Biochemist: Which surface of the target does the binder cover? The target is a cupin domain-containing protein from Halobacteria, and the binder is a nanobody, numbered sequentially along its chain.

Target: MSDEPNEAREPRESHTSRIVRPADDWTGESDDGSRWKRLAQLAGGDRLGCTLEELLPGHDPLPYHYHTANEEAMYVLDGRGTLRTPAGEAEVRAGDYVSFPVGEDGAHTVENASQTPLRYLAVSTMIEPDVVVYPDEETLCVNVGAAPGRPRGEFTLRKSFSMRDGSDV

Starting nanobody: QVQLQESGGGLVQPGGSLRLSCAASGFVDEIFFMRWYRQAPGEEREFVAFILVEDDYTNYADSVKGRFTISRDNGKNTLYLQMNSLKPEDTAVYFCVAYGFDGHSSWGQGTQVTVSS

Predicted complex (target, then binder):
Amino acid sequence: MSDEPNEAREPRESHTSRIVRPADDWTGESDDGSRWKRLAQLAGGDRLGCTLEELLPGHDPLPYHYHTANEEAMYVLDGRGTLRTPAGEAEVRAGDYVSFPVGEDGAHTVENASQTPLRYLAVSTMIEPDVVVYPDEETLCVNVGAAPGRPRGEFTLRKSFSMRDGSDV
Amino acid sequence: QVQLQESGGGLVQPGGSLRLSCAASGFVDEIFFMRWYRQAPGEEREFVAFILVEDDYTNYADSVKGRFTISRDNGKNTLYLQMNSLKPEDTAVYFCVAYGFDGHSSWGQGTQVTVSS
């Protein structure tokens, strides 16, 4: 027989919700004027994380860390950075791509020790559950219902632990 | 995102005590861990103390261990640094810093601590 009419058709999603433009507002800004725009979150992405980072000279770097479930990468758009990994320090420049695999070998942080702004894309998978390990702080965070760059929302579990024996504290 | 305001600095004699406060406002539920740093003139910033917000795990620089205590008042979103047995070497601007789960930090403006006879 004939198909039932669909009076509950959803309106077409706004095309602007899938596009983030240079003039769109930044997601956050630090006191020194360094700033970030969570591109994937703003464009409705839910499996691929992407944040535009703009770090001014001397900006306090994001903590040295690795993931147990999520691969990360960075792509440098402009400027220079000093990258710390388990292999040591290396300079990264515009056009460079760096892979951060799952596990300890993917531990990283980037510093802008130069005299000009550093701009890069921070890219990640958004797989859960995930554990983020912070070797310098001897701390880890378990995430379920949360991933790098995921919008604020209800979390099933986000729990942090020290990695040290409690008898030593 | 998160705003921090330090207070409680001042002039104190060697052997004295001060308690620094750091009031947090804004998106305080996003705070993963917090630190105190200090910076003396002409020197690089020095780590002082760390606290993991969710389970109150703490850590200290060797130079302050046993003399300084980091703590929080969850009801007021306030971080403290109790500084005892102060020495001239502790003279610096002290900064409160909050690190979000996304890794970005927010810094206070600093409060001056001066230890001199």
């Amino acid at each position: 027989m004939s198909d039932e009419p669909n009076e509950a058709r959803e309106p077409r999603e706004s095309h602007t919700s899938r596009i983030v433009r240079p003039a769109d507002d930044w997601t956050g800004e630090s006191d020194d004027g360094s700033r970030w725009k969570r591109l994937a979150q703003l464009a409705g992405g839910d499996r691929l994380g992407c944040t535009l980072e703009e770090l001014l000279p001397g900006h306090d770097p994001l903590p040295y860390h690795y993931h147990t479930a999520n691969e990360e990468a960075m792509y440098v758009l402009d400027g220079r950075g000093t990258l710390r990994t388990p292999a040591g320090e290396a300079e990264v420049r515009a056009g460079d791509y760096v892979s951060f695999p799952v596990g300890e070998d993917g531990a990283h942080t980037v510093e802008n020790a130069s005299q000009t702004p550093l701009r890069y894309l921070a890219v990640s998978t958004m797989i859960e559950p995930d554990v983020v390990v912070y070797p310098d702080e001897e701390t880890l965070c378990v995430n379920v219902g949360a991933a790098p760059g995921r919008p604020r929302g209800e979390f099933t579990l986000r729990k942090s632990f020290s990695m040290r024996d409690g008898s030593d504290v | 995102q998160v705003q921090l305001q330090e207070s409680g600095g001042g002039l104190v004699q060697p052997g004295g005590s001060l308690r620094l406060s750091c009031a947090a406002s804004g998106f305080v539920d996003e705070i993963f861990f917090m630190r105190w740093y200090r910076q003396a003139p002409g020197e690089e910033r020095e780590f002082v103390a760390f606290i993991l917000v969710e389970d109150d795990y703490t850590n200290y620089a060797d130079s302050v261990k046993g003399r300084f205590t980091i703590s929080r008042d969850n009801g007021k979103n306030t971080l403290y640094l109790q500084m005892n047995s102060l020495k001239p070497e502790d003279t610096a601007v002290y900064f409160c810093v909050a690190y979000g789960f996304d890794g970005h930090s927010s810094w206070g403006q600093g409060t001056q601590v001066t230890v001199s006879s």

Structural biologist: It covers strands bearing the target's W36, R38, E53, Y134 and the stretch from R158 to S162, along with the loop from D60 to P63 and the helical residue E137. All structures and effects here come from a prediction model, and real binding may differ.

Biochemist: What happens with F32S and F33Y in the binder's CDR1, together with G103D in CDR3?

Structural biologist: This mutant is predicted to impair binding greatly. F32 lies against the target's Y134, C141 and S160, whereas serine only hydrogen bonds to S160. Y33 loses F33's contact with E137 and just grazes P63. D103 gains a hydrogen bond to Y134. Lost nonpolar contact may outweigh the new bonds, but no single substitution can be blamed.

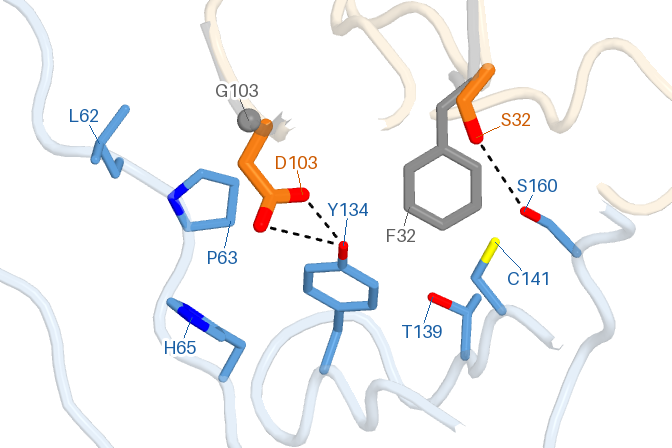
F32S and G103D near the target's P63, Y134 and S160, with old side chains gray, new ones orange and target residues blue. In every panel, a dashed line is a polar contact in that particular model; some don't hold up in repeat predictions, and the text doesn't count them.

Biochemist: And F32L alone?

Structural biologist: It is predicted to improve binding, and this mutant becomes the parent. Leucine keeps the contact with Y134 while giving up C141 and S160, and the binder's E54 now meets the target's K159. A smaller hydrophobic side chain may let its neighbours settle better.

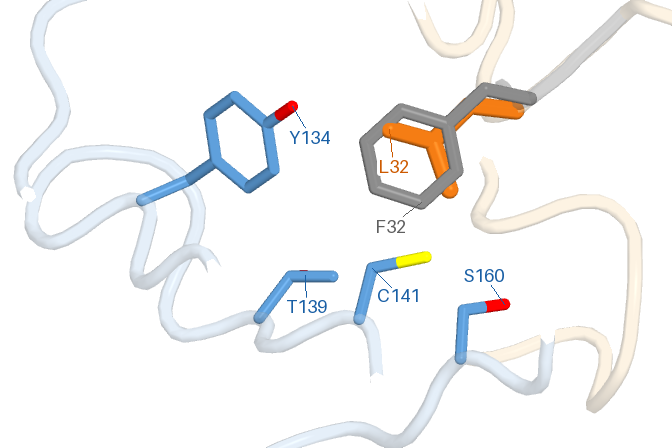
F32L with the target's Y134, C141 and S160.

Biochemist: What about Y99W in CDR3?

Structural biologist: The model expects it to impair binding severely. Y99 hydrogen bonds to the target's D60 and rests against P63. Tryptophan touches L62 and P63 but lets go of D60, probably because it cannot put a donor where the tyrosine hydroxyl sits.

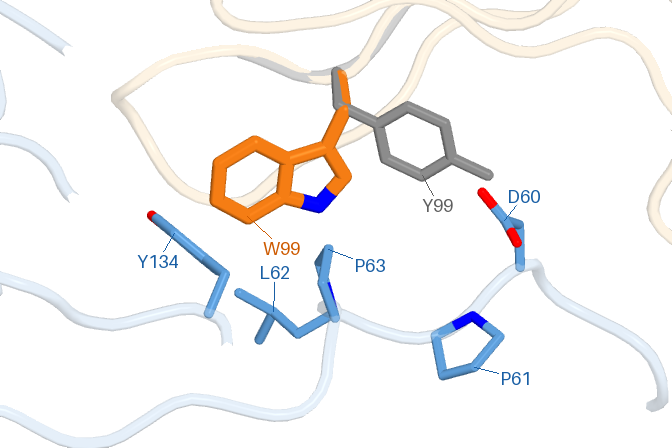
Y99W beside the target's D60, L62 and P63.

Biochemist: How does H104M, further along CDR3, fare?

Structural biologist: It is predicted to impair binding. Methionine retains histidine's contacts with the target's W36 and L62 but cannot replace its hydrogen bond to E53. The salt bridge from the binder's D102 to R38 also goes. This site seems to need polarity as well as bulk.

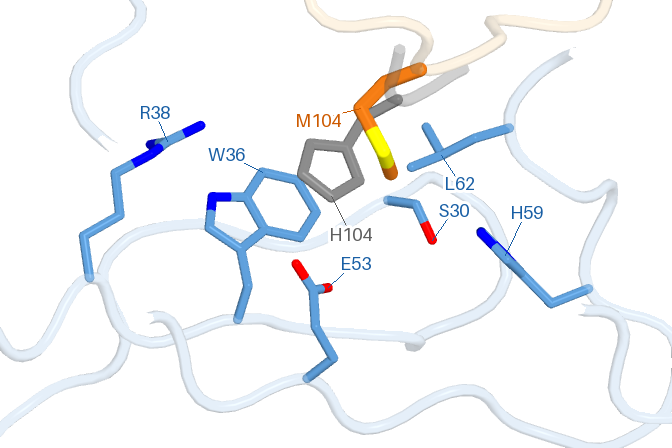
H104M among the target's W36, E53 and L62.

Biochemist: What does G103N do?

Structural biologist: Predicted binding is essentially unchanged, so the parent stays. Glycine only brushes the target's L62 and P63, while asparagine meets P63 and hydrogen bonds to Y134. That bond may merely repay the cost of taking the amide out of water.

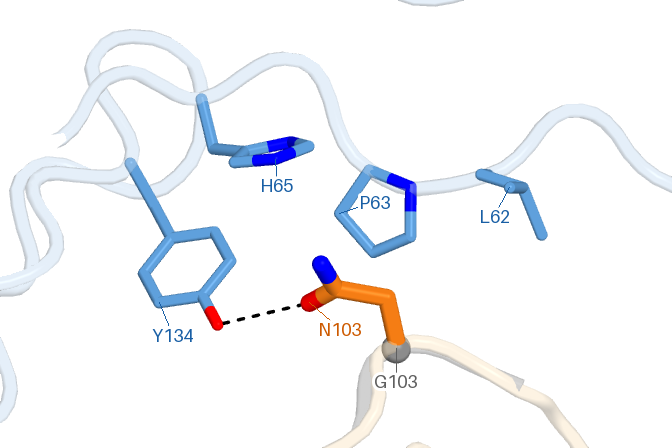
G103N near the target's P63 and Y134.

Biochemist: And D102L, next door?

Structural biologist: The prediction is about level with the parent, and glycine 103 and aspartate 102 both remain. Leucine gives up the salt bridge to the target's R38 and instead lies against H67, V132 and P148. Hydrophobic contact appears to compensate for the lost charge pair.

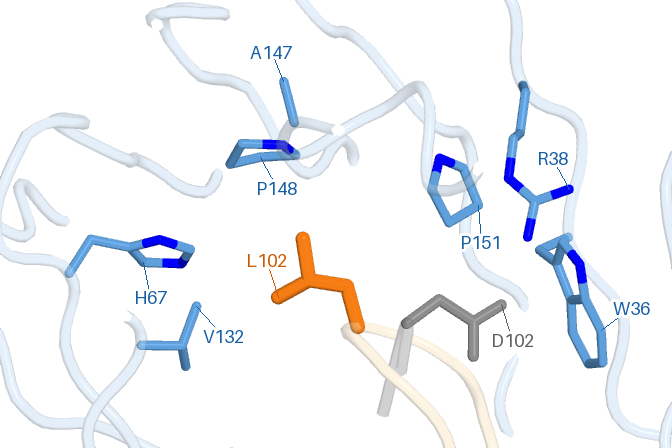
D102L with the target's R38, H67, V132 and P148.

Biochemist: What is the effect of Y99M?

Structural biologist: Methionine is expected to impair binding. It still touches the target's P63, but has nothing to donate to D60 and loses that contact. New contacts from the binder's F33 to Y134 and T139 apparently do not make up for it.

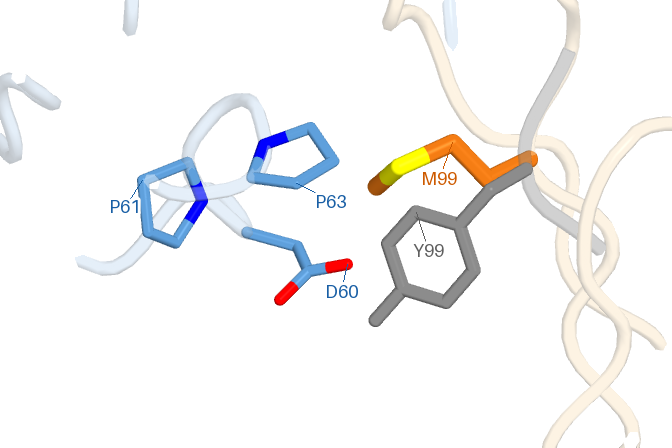
Y99M beside the target's D60 and P63.

Biochemist: Over in CDR2, what about L52H?

Structural biologist: That is predicted to impair binding sharply. L52 sits against the target's T139 and the strand from S160 to S162. Histidine keeps most of this and adds a hydrogen bond to S160, but the binder's E54 loses its hold on K159 and S160. The ring may be displacing a useful neighbour.

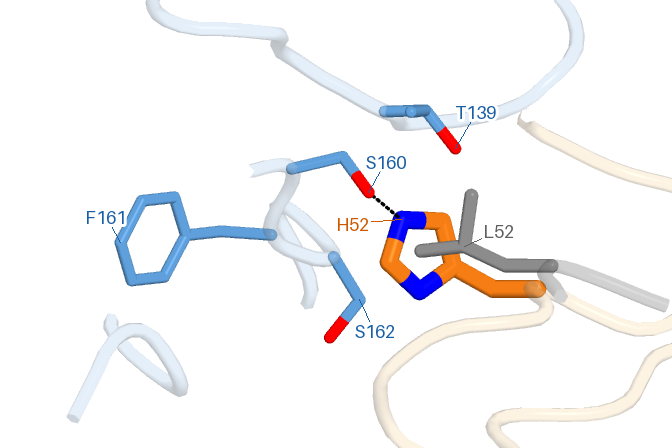
L52H against the target's T139, S160, F161 and S162.

Biochemist: And E30W in CDR1, R35Y at that loop's end, and E54Y in CDR2 together?

Structural biologist: They are predicted to impair binding heavily, and the model cannot place the binder reliably. In the parent, E30, R35 and E54 form salt bridges with the target's R158, E137 and K159, respectively. Uncharged aromatics cannot do that, though the share of each substitution is unknown.

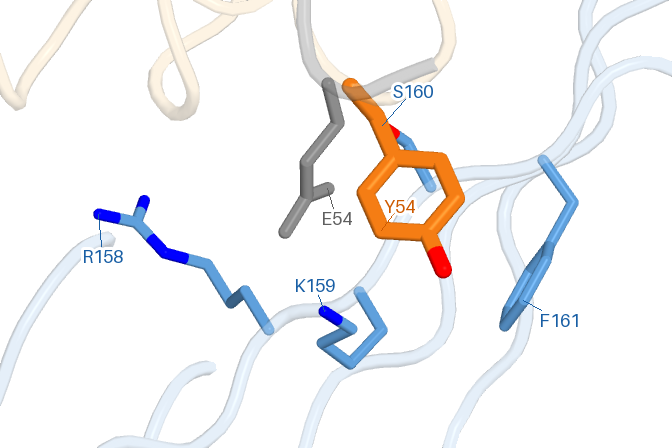
E54Y, laid onto the parent's pose, near the target's K159 and S160.

Biochemist: What does F33L do in CDR1?

Structural biologist: By itself it is expected to impair binding drastically. F33 spans the target's P63 and E137, and with leucine there is no trustworthy pose to inspect. Hydrophobicity alone seems insufficient, so the ring's reach or flat face may matter.

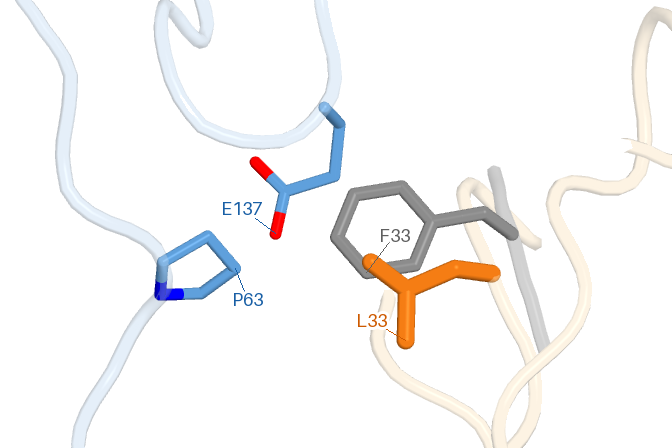
F33L with the target's P63 and E137.

Biochemist: How about G103I?

Structural biologist: Isoleucine is predicted to improve binding, and this mutant is the new parent. The binder shifts, and where glycine skimmed L62 and P63, I103 meets the target's P151. The binder's L32 gains C141, F33 gains Y134, and F101 trades C141 for V132. A nonpolar side chain suits a proline ring, although the benefit may come from the whole rearrangement.

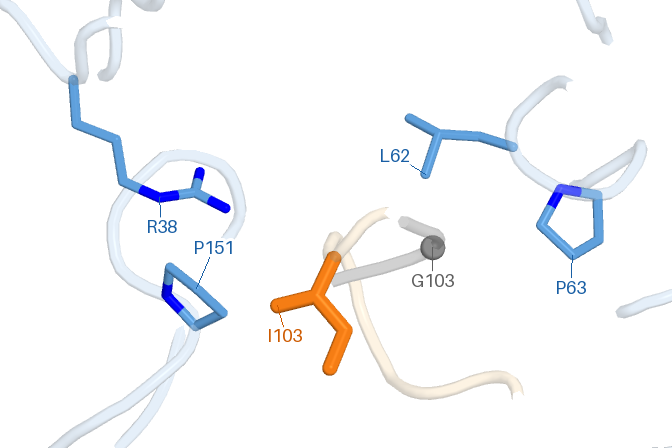
G103I with the target's L62, P63 and P151.

Biochemist: What happens with F27E, F33T and R35Y, in and around CDR1?

Structural biologist: The combination is predicted to impair binding profoundly, leaving the binder's placement uncertain. It removes the ring lying against the target's R152, the ring spanning P63, Y134 and E137, and the salt bridge to E137. Given F33L, the change at position 33 could suffice, but it is not isolated here.

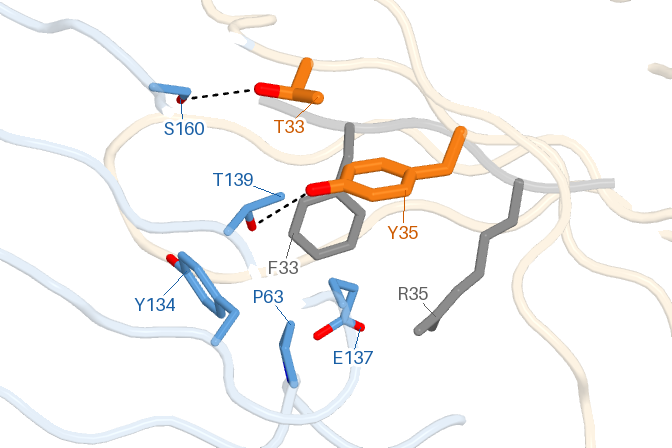
F33T and R35Y near the target's P63, Y134 and E137.

Biochemist: And S105Y in CDR3?

Structural biologist: The model expects this to impair binding greatly. Serine hydrogen bonds to the target's D60. Tyrosine spreads along the loop from D60 to P63 without that bond, while the binder's F33, L52 and E54 lose contacts elsewhere. Its bulk probably disturbs how the binder sits.

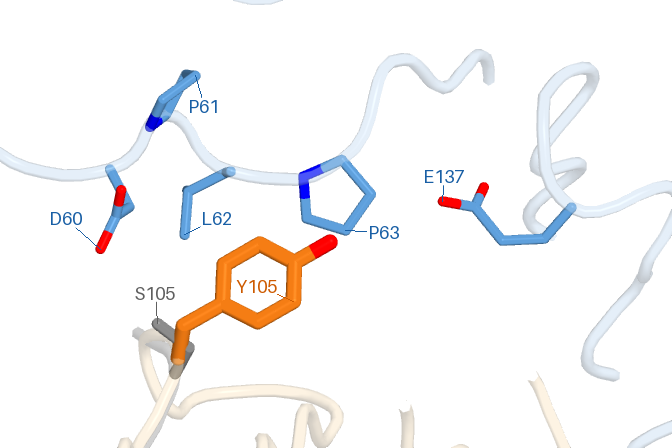
S105Y along the target's D60, P61, L62 and P63.

Biochemist: What about E54D and Y57R in CDR2, with G100L in CDR3?

Structural biologist: Together they are predicted to improve binding, and all are carried into the next parent. D54 keeps the contact with the target's K159 and the hydrogen bond to the S160 backbone. Y57 bonds to E138 and R164, whereas R57 bonds to T139, S162 and the backbone of E137 and E138. The binder's D55 also gains a bond to S162. G100 grazes Y134, and L100 has no consistent partner. Arginine plausibly suits this acidic, oxygen-rich patch, but the credit cannot be divided.

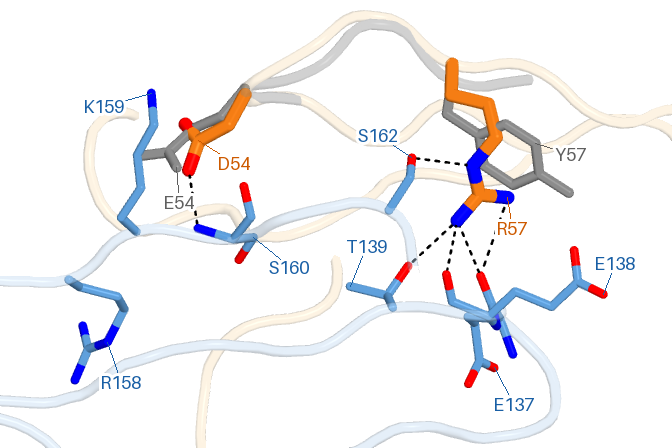
Y57R and E54D with the target's E137, E138, T139, K159, S160 and S162.

Biochemist: How does Y99F compare?

Structural biologist: Removing the hydroxyl is expected to impair binding. The ring keeps the target's P63 and gains Y134, but its hydrogen bond to D60 disappears, as does the one from the binder's S105. Tryptophan and methionine lose the same bond from position 99, which suggests the hydroxyl matters.

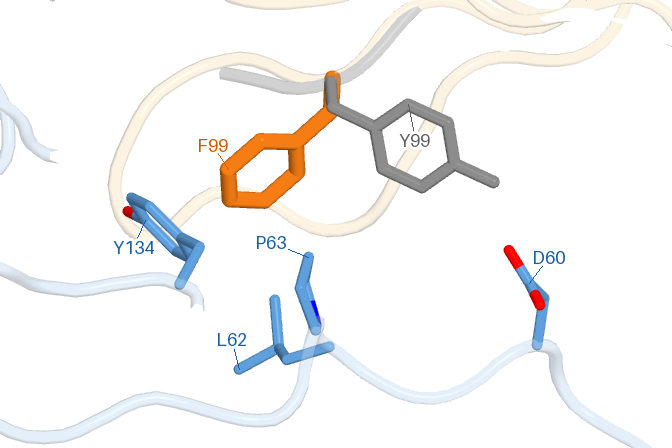
Y99F near the target's D60, P63 and Y134.

Biochemist: And F33K?

Structural biologist: Lysine is predicted to impair binding severely, and no dependable pose emerges. Although the target's E137 offers an opposite charge, a flexible, charged chain seems a poor replacement for a ring resting against P63, Y134 and E137.

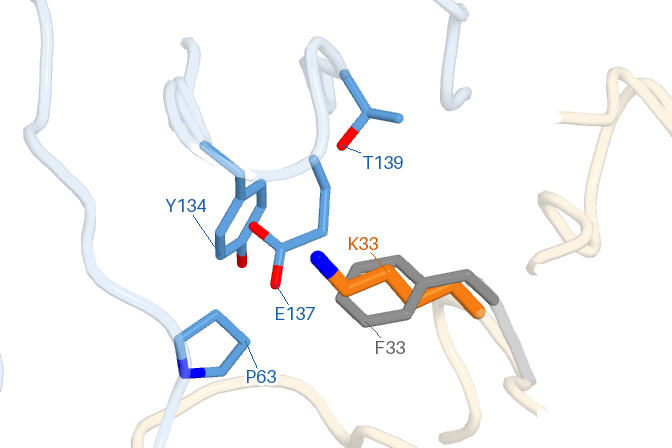
F33K with the target's P63, Y134 and E137.

Biochemist: Which design comes out best overall?

Structural biologist: The one carrying F32L, E54D, Y57R, G100L and G103I. It is predicted to improve binding greatly over the start, and the model is confident of its interface.

Final nanobody: QVQLQESGGGLVQPGGSLRLSCAASGFVDEILFMRWYRQAPGEEREFVAFILVDDDRTNYADSVKGRFTISRDNGKNTLYLQMNSLKPEDTAVYFCVAYLFDIHSSWGQGTQVTVSS

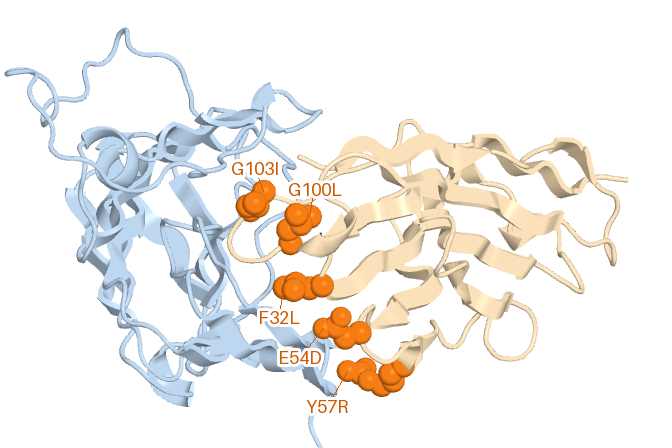
The whole final complex, with the target pale blue, the binder pale orange and side chains that differ from the start as orange spheres.

Biochemist: So what does this target want from a binder?

Structural biologist: The predictions favor phenylalanine at binder position 33 against the target's P63, Y134 and E137, and aliphatic side chains nearby: L32 at Y134, L52 at T139 and F161, and I103 at P151. They also favor well-placed hydrogen bonders, with Y99 and the small S105 meeting the target's D60, and H104 meeting E53.

Around these, the best design pairs the binder's E30 with R152 and R158, R35 with E137, and D54 with K159, while R57 reaches the backbone around E138. Those positions change only in combinations, so their individual value is less certain. The binder's F101 makes broad contact around V132 and P148 but is untested, and position 102 accepts aspartate or leucine.

The predictions argue against losing the ring at 33, putting histidine at 52 or tyrosine at 105, and trading the hydrogen bonds to D60 or E53 for nonpolar contact.